The target is the sulfurtransferase TusA: MSDGFVPKSFHYDLKGLKCPLPALKTGKRLAELAPGSLLTVETTDPLAVIDIPHLCQQDGHRLIESEKTESGHRFVIARS

The starting nanobody, numbered sequentially along its chain rather than by an antibody scheme: EVQLVESGGGLVQPGGSLTLSCAASGFTISESIVAWYRQAPGKKRELVAGVNEDGDTSYMDSVKGRFTISRDNAKNSVYLQMNSLRAEDTAVYYCAAVHESKGYKLYWGQGTLVTVSS

The predicted pose of the binder on its target:
């Protein structure tokens, strides 16, 4: 639905952290945001690409995008 | 159809060993990120060990040195060798996978119960 709102977007740099920390910190950060907010998360741990989707499924957030980067992956998540 | 089927769970005494297996169909394990998760009663499901498409492995700290994840591409399967088992390892163990070409959808097996008790 579009009524003139643009979702607020936030960025979270979690590069260098080892799983499970990126997912745990992402979950905590998302809980602090208003529903509908977008959070872009950057990670380097090879397993973040499964653990971030796991967090989203467990907590009910929507994983919009998962993109490979030079040093790892970037995720865009919509706070439910 | 994507399926993950776990096996190998059971009752074992502290200090014992088990090998869990995760057989995949409907996708190629060597092109996927595969992980074992576990969920103890009353707790959230937690990552135990994983392997990515490049063969890189990672382990939670409490299982390092005791658990080993491995992949057999010919059998399209992933294994978790669990040694020196402790009571706190008691949980339902789940195999999970993501495949980037499948839109980063997370697939789960049915789970296999591991009970560590004297």
């Amino acid at each position: 639905m579009s009524d003139g709102f643009v979702p607020k977007s936030f960025h979270y740099d979690l590069k260098g952290l080892k799983c499970p920390l990126p997912a745990l910190k992402t979950g905590k950060r998302l809980a602090e945001l208003a529903p509908g907010s977008l959070l872009t998360v950057e990670t380097t741990d090879p397993l973040a690409v499964i653990d971030i989707p796991h967090l989203c499924q467990q907590d009910g957030h929507r994983l919009i995008e998962s993109e490979k980067t030079e040093s790892g992956h970037r995720f865009v998540i919509a706070r439910s | 159809e994507v399926q993950l089927v776990e096996s190998g769970g059971g009752l074992v005494q502290p200090g014992g060993s088990l090998t869990l297996s995760c057989a995949a169909s409907g996708f190629t394990i060597s092109e996927s990120i595969v992980a074992w998760y576990r969920q103890a009663p009353g707790k959230k499901r937690e990552l135990v060990a994983g392997v990515n498409e490049d063969g890189d492995t990672s382990y939670m700290d409490s299982v390092k040195g005791r658990f080993t994840i491995s992949r057999d591409n010919a059998k399209n399967s992933v294994y978790l060798q669990m040694n020196s088992l402790r009571a706190e390892d008691t949980a339902v163990y789940y195999c999970a996978a993501v495949h980037e070409s499948k839109g980063y959808k997370l697939y789960w097996g049915q789970g296999t119960l591991v009970t560590v008790s004297s």

All structures and outcomes here are computed predictions, and none has been tested experimentally.

## Round 1

The binder gets phenylalanine in place of Val98 and histidine in place of Leu106, both in CDR3. Val98 rests on target Val49 and Ile50, and Leu106 on target Ile50, Pro53 and His54. Were the binder to take on both mutations, the predicted result would be a loss of binding.

Phe98 keeps the same partners. His106 hydrogen-bonds to the target's Val49 backbone but leaves Ile50 and His54, probably a poor exchange for nonpolar packing.

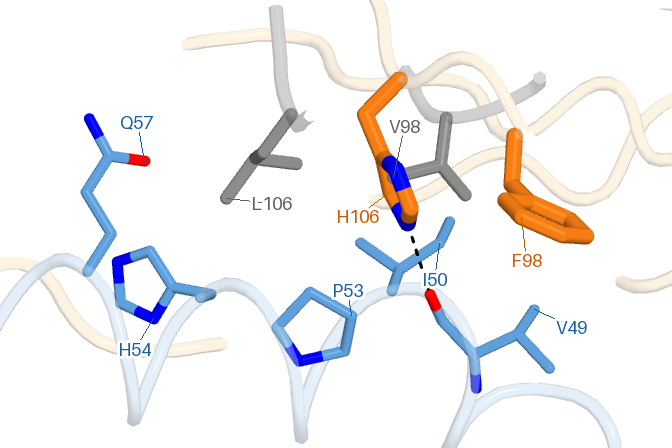
Phe98 and His106 (orange) replace the old side chains (gray) near target Val49, Ile50 and Pro53 (blue). Dashes in these pictures mark polar contacts in a single prediction; a bond that most other predictions lack is treated as absent in the text.

## Round 2

CDR3 takes tryptophan in place of Tyr104, which touches target Ser66, and isoleucine in place of Leu106, which covers target Ile50, Pro53 and His54. Predicted affinity stands about level with that of the working design, which remains the starting sequence.

Ile106 keeps leucine's partners, suggesting that a similar aliphatic side chain fits. Trp104 also reaches target Pro53, Leu63 and Glu65, without evident benefit.

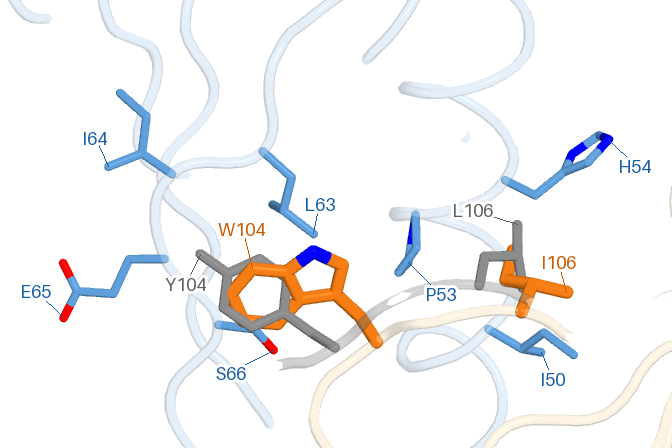
Binder mutations Trp104 and Ile106 with target Ile50, Pro53, Leu63 and Ser66.

## Round 3

This round puts arginine in place of Ile33 and serine in place of Ala35 in CDR1, and glycine in place of Ala97 in CDR3. All three old residues meet target Ile50, Ala97 only faintly, and Ile33 also meets target Val49. The variant is predicted to bind far more loosely than the working design.

Arg33 hydrogen-bonds to target Ser66 and the Val49 backbone, but the binder shifts and its Lys44 loses a salt bridge to target Asp59. Polar groups may suit this hydrophobic patch poorly.

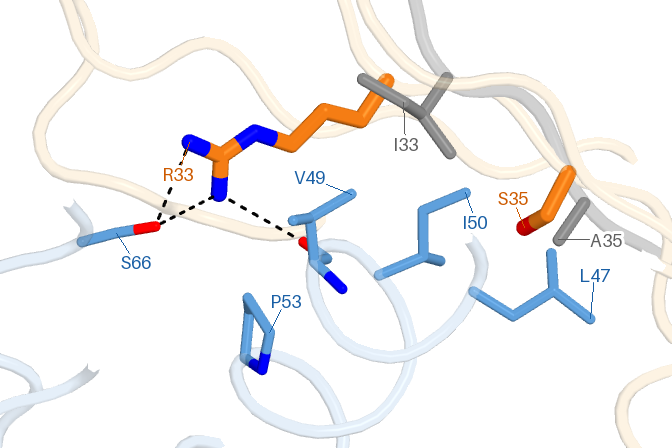
Binder mutations Arg33 and Ser35 with target Val49, Ile50 and Ser66.

## Round 4

The binder takes tryptophan in place of Ile33, isoleucine in place of Val98 and asparagine in place of Tyr104. The first two positions cover target Val49 and Ile50, and the third Ser66. When these mutations are applied, binding is expected to weaken.

Trp33 leaves target Ile50 for Pro46 and Leu47, Ile98 trades target Val49 for Pro53, and Asn104 only grazes target Ser66. The added bulk may spoil the central fit.

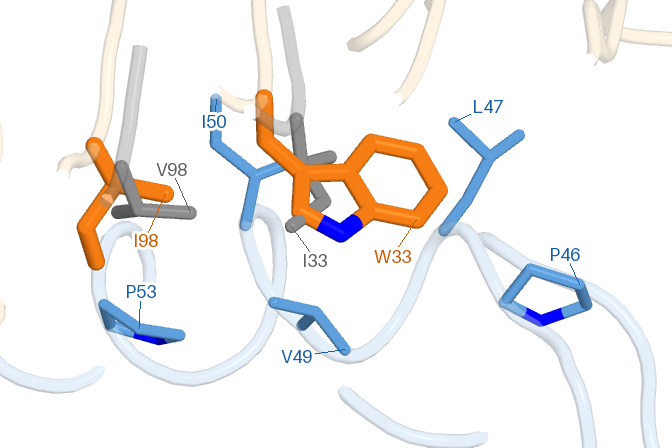
Binder mutations Trp33 and Ile98 with target Pro46, Val49 and Ile50.

## Round 5

CDR2 receives tryptophan in place of Val51 and lysine in place of Ser58, and CDR3 valine in place of Ala97. Ser58 lies against target Leu47, while Val51 and Ala97 brush target Leu47 and Ile50 respectively. The predicted consequence is greatly weakened binding.

No reliable complex emerges, so contacts cannot explain the loss. Larger side chains at 51 and 97 might disturb the nanobody's own packing.

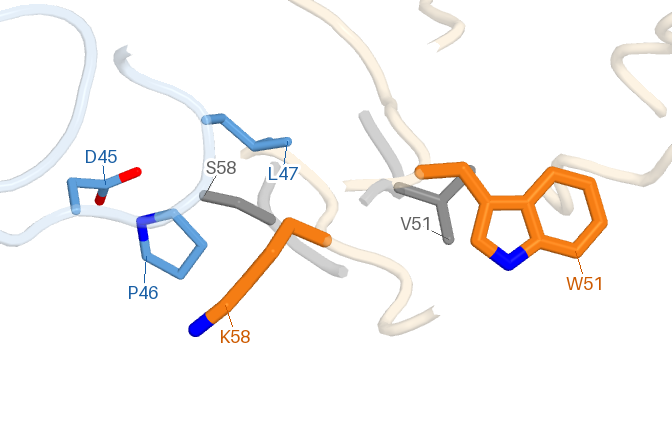
Binder mutations Trp51 and Lys58 with target Asp45, Pro46 and Leu47.

## Round 6

The binder gets methionine in place of Ile33, which sits on target Val49 and Ile50, and tyrosine in place of CDR2 Gly50, which skims target Leu47. Were it to adopt these, the predicted result would be a large loss of binding.

The binder's placement becomes uncertain. Possibly there is no room for a ring where glycine sits.

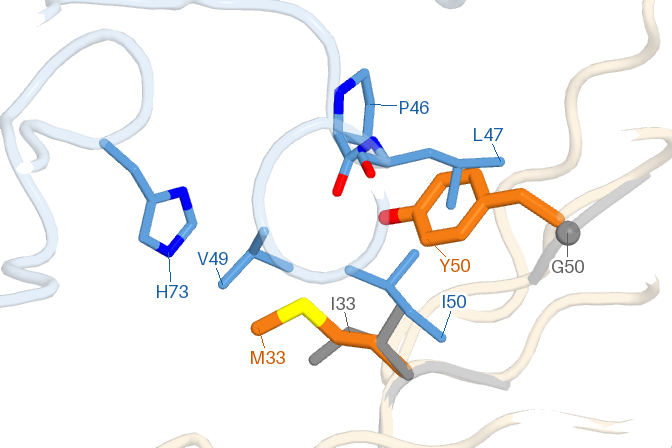
Binder mutations Met33 and Tyr50, overlaid on the earlier pose, with target Leu47, Val49 and Ile50.

## Round 7

The binder mutations are valine in place of Ile33, isoleucine in place of Val98 and glutamate in place of Leu106. All three old side chains press against target Ile50. Predicted affinity stands far below that of the working design.

There is no dependable pose to inspect. Burying a charge at 106 is a plausible cost, though its effect is not isolated.

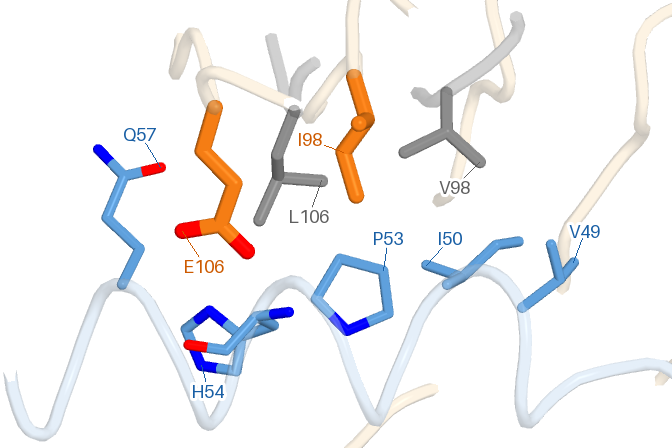
Binder mutations Ile98 and Glu106 with target Ile50, Pro53 and His54.

## Round 8

CDR3 takes tryptophan in place of Val98 and glutamine in place of Leu106, residues that together cover target Val49, Ile50, Pro53 and His54. The modelled binder is likely far looser than the working design.

It finds no convincing position on the target. Bulk at 98, polarity at 106 or both could be responsible.

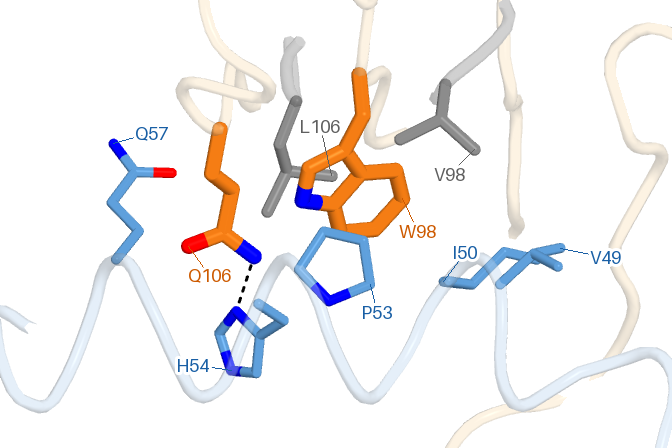
Binder mutations Trp98 and Gln106 with target Val49, Ile50 and Pro53.

## Round 9

The binder receives arginine in place of Ser58, which touches target Leu47, and valine in place of CDR3 Gly103, which has no lasting contact. When these are applied, binding is expected to strengthen, and the variant becomes the working design.

Arg58 keeps target Leu47 and adds a salt bridge to Asp45, a hydrogen bond to the Cys19 backbone and packing against Lys18. Val103 meets target Leu63, and binder Tyr104 hydrogen-bonds to target His73. Arginine's reach and charge plausibly help, but either mutation could contribute.

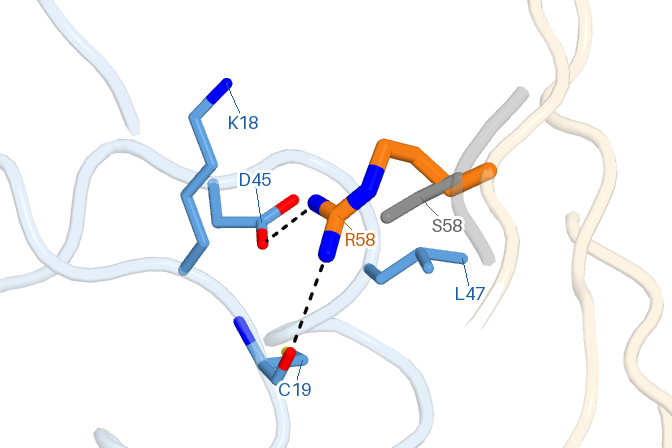
Arginine in place of binder Ser58, with target Lys18, Cys19, Asp45 and Leu47.

## Round 10

CDR3 gets isoleucine in place of Tyr104 and asparagine in place of Leu106. Tyr104 now contacts target Val49, Ser66, His73 and Phe75, and Leu106 target Ile50, Pro53, His54 and Gln57. The predicted consequence is weakened binding.

Ile104 hardly reaches the target, and Asn106 keeps only target Ile50, hydrogen-bonding to its backbone. That bond apparently cannot repay the lost packing.

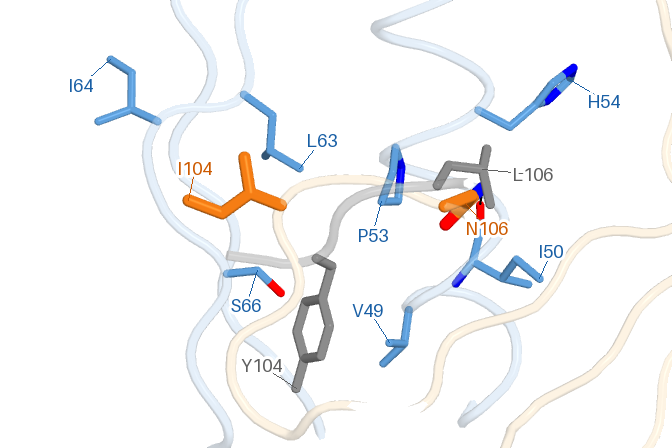
Binder mutations Ile104 and Asn106 with target Ile50, Pro53 and Leu63.

## Round 11

The binder takes methionine in place of CDR1 Val34, glutamine in place of Val103 and phenylalanine in place of Tyr104. The old residues respectively graze target Ile50, touch Leu63 and hydrogen-bond to His73. Were these adopted, the predicted result would be a large loss of binding.

Met34 and Gln103 make no stable contact. Phe104 keeps target Val49 and Ser66 but loses His73 and Phe75, so the missing hydroxyl may be part of the cost.

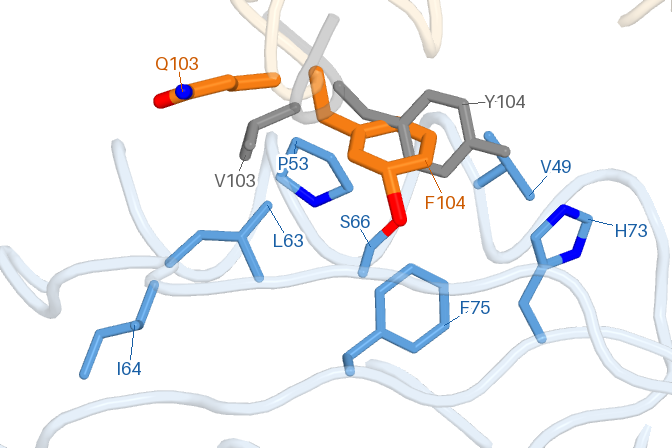
Binder mutations Gln103 and Phe104 with target Leu63, Ser66, His73 and Phe75.

## Round 12

The binder gets valine in place of both Arg58 and Tyr104, and phenylalanine in place of Leu106. Their target partners include Asp45, His73 and Pro53 respectively. Predicted affinity stands far below that of the working design.

Val58 touches only target Leu47 and Val104 only target Leu63, while Phe106 keeps most of leucine's contacts. Losing both the salt bridge and tyrosine's interactions probably matters.

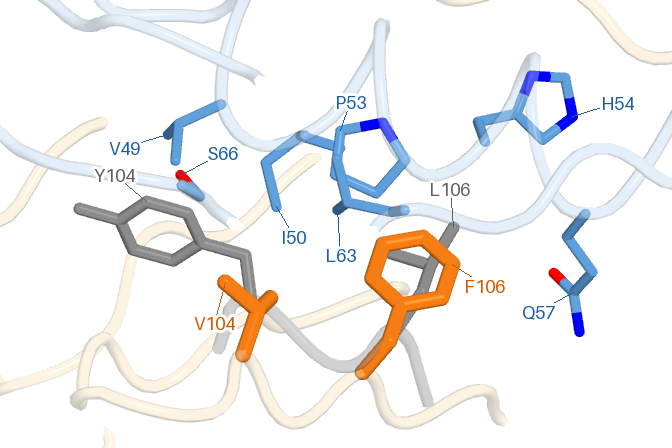
Binder mutations Val104 and Phe106 with target Ile50, Pro53, His54 and Leu63.

## Round 13

The binder mutations are alanine in place of Ile33, tryptophan in place of Ala35 and threonine in place of Leu106, all at positions touching target Ile50. The variant is predicted to be far looser than the working design.

It docks differently, with Trp35 on target Ile50 and Pro53, Ala33 scarcely engaged and Thr106 out of contact. Tryptophan may be too large for the original arrangement.

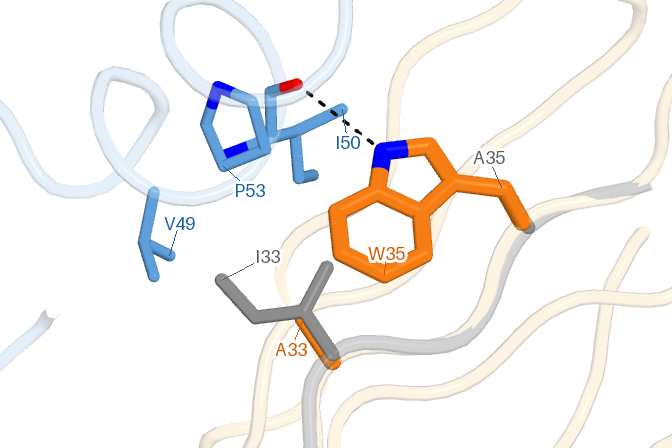
Binder mutations Ala33 and Trp35 with target Val49, Ile50 and Pro53, the old binder overlaid on the new pose.

## Round 14

The binder receives tyrosine in place of Arg58, phenylalanine in place of Tyr104 and glutamine in place of Leu106. The old residues respectively engage target Asp45, His73 and the helix around Pro53. When these are applied, binding is expected to weaken sharply.

Tyr58 hydrogen-bonds to the target's Cys19 backbone but forms no salt bridge. Phe104 moves to target residues 63 to 66, and Gln106 retains only target Pro53. Each change may contribute.

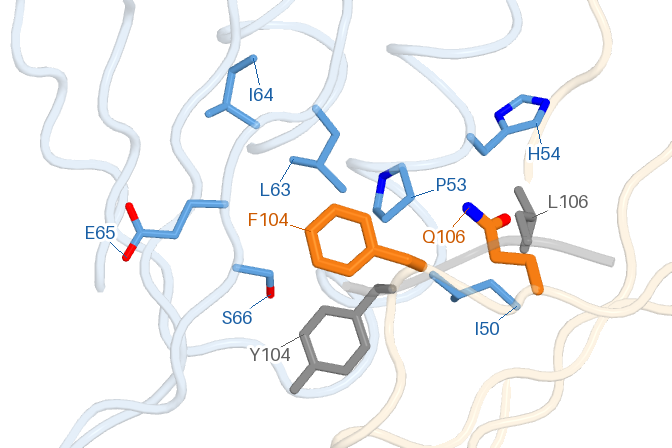
Binder mutations Phe104 and Gln106 with target Pro53, Leu63 and Ser66.

## Round 15

The binder takes methionine in place of Arg58, the partner of target Asp45, and histidine in place of Leu106, which spans target Ile50, Pro53, His54 and Gln57. The predicted consequence is much weaker binding.

Met58 touches target Cys19 and Leu47, His106 again bonds to the target's Val49 backbone, and binder Tyr104 loses target His73. These new contacts seem unable to replace the charge pair and leucine's broader packing.

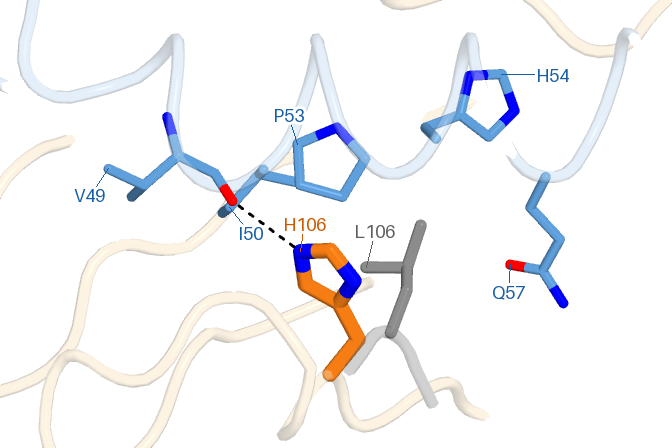
Histidine in place of binder Leu106, with target Val49, Ile50 and Pro53.

## Round 16

The binder gets valine in place of Ile33, serine in place of CDR2 Asn52 and threonine in place of Val98. Ile33 and Val98 cover target Val49 and Ile50, while Asn52 just brushes target Pro46. Were the binder to take these on, the predicted result would be improved binding. All three join the working design.

Val33 and Thr98 keep the old partners, Val33 adds target Leu47, and Ser52 settles against target Pro46. Framework Arg45 regains a hydrogen bond to target His54. Compact side chains may allow closer seating, though no single mutation can be credited.

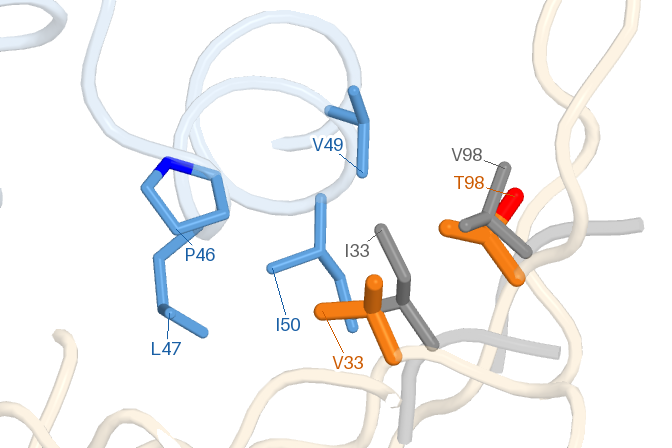
Binder mutations Val33 and Thr98 with target Pro46, Leu47, Val49 and Ile50.

## Round 17

The binder takes tyrosine in place of Ala35, which touches target Ile50, and glutamate in place of Ser52, which touches target Pro46. Predicted affinity stands far below that of the working design.

No trustworthy pose results. Tyr35 might crowd target Ile50, and Glu52 might be repelled by target Asp45.

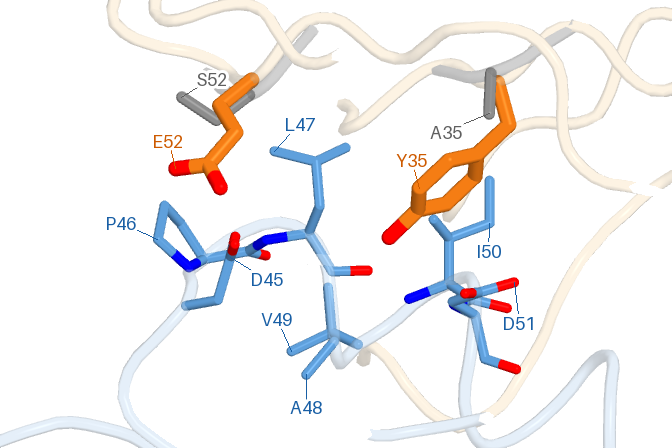
Binder mutations Tyr35 and Glu52, overlaid on the earlier pose, with target Asp45, Pro46 and Ile50.

## Round 18

The binder receives threonine in place of Val34, which grazes target Leu47 and Ile50, and proline in place of Val103, which now skims target Ile64 and Ser66. The variant is predicted to be about on par with the working design and is not kept.

Thr34 stays marginal. Pro103 lies along target Leu63, Ile64 and Glu65, but binder Glu100 and Lys102 lose hydrogen bonds to target His73 and Ser66. Gains and losses may cancel.

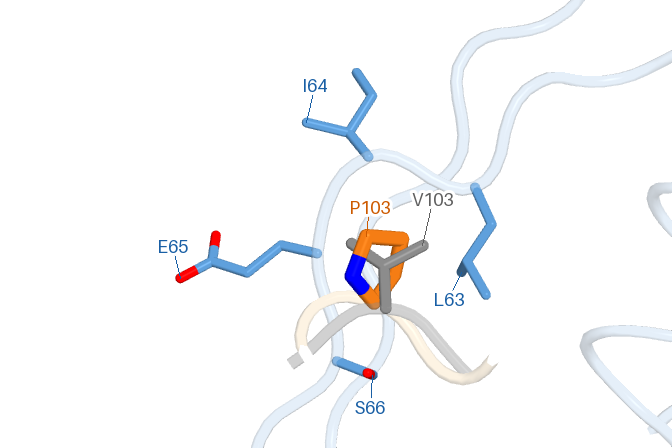
Proline in place of binder Val103, with target Leu63, Ile64, Glu65 and Ser66.

## Round 19

CDR3 gets valine in place of Thr98, which contacts target Val49 and Ile50, and proline in place of Val103, which brushes target Ile64 and Ser66. When these are applied, binding is expected to weaken.

Binder Val98 and Tyr104 both lose target Val49, and Pro103 has no lasting contact. Since proline is tolerated in round 18, threonine seems preferable at 98, although the two variants also differ at 34.

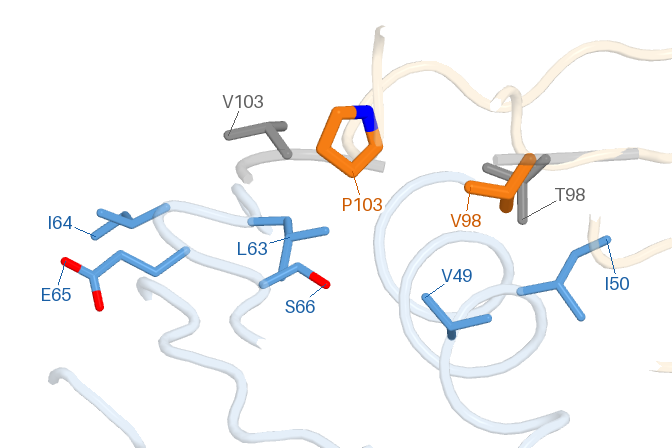
Binder mutations Val98 and Pro103 with target Val49, Ile50 and Ser66.

## What the predictions favor

The best design comes from round 16 and carries Val33, Ser52, Arg58, Thr98 and Val103. It is predicted to bind far better than the start.

Its sequence: EVQLVESGGGLVQPGGSLTLSCAASGFTISESVVAWYRQAPGKKRELVAGVSEDGDTRYMDSVKGRFTISRDNAKNSVYLQMNSLRAEDTAVYYCAATHESKVYKLYWGQGTLVTVSS

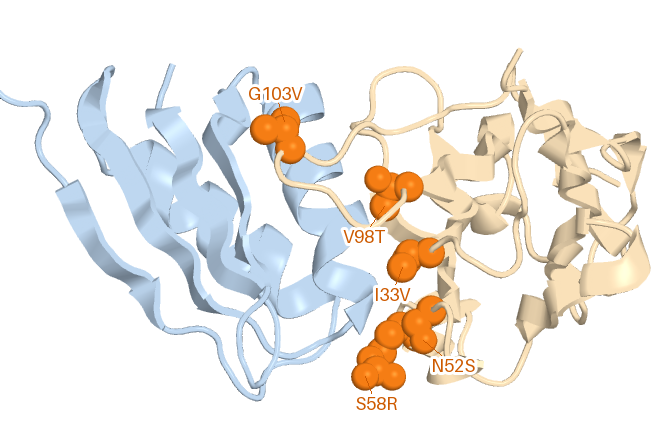
The final complex, with the target pale blue, the binder pale orange and the mutated side chains as orange spheres.

Around target Val49 and Ile50, the predictions favor compact binder side chains: Val33, Ala35 and Thr98, with a small Ser52 beside target Pro46. Binder position 106 suits leucine, or perhaps isoleucine, against target Ile50, Pro53 and His54.

At the edges they favor longer residues with polar tips: binder Arg58 pairs with target Asp45 despite the nearby positive Lys18, and binder Tyr104 hydrogen-bonds to target His73 while covering Val49 and Phe75. Framework Tyr37, Lys44, Arg45 and Trp108, never varied, hold the target helix from Asp51 to Asp59.

The predictions disfavor bulk at binder positions 33, 35 and 98, polar or charged residues at 106, nonaromatic residues at 104 and loss of Arg58. Because every round combines mutations, these preferences remain inferences.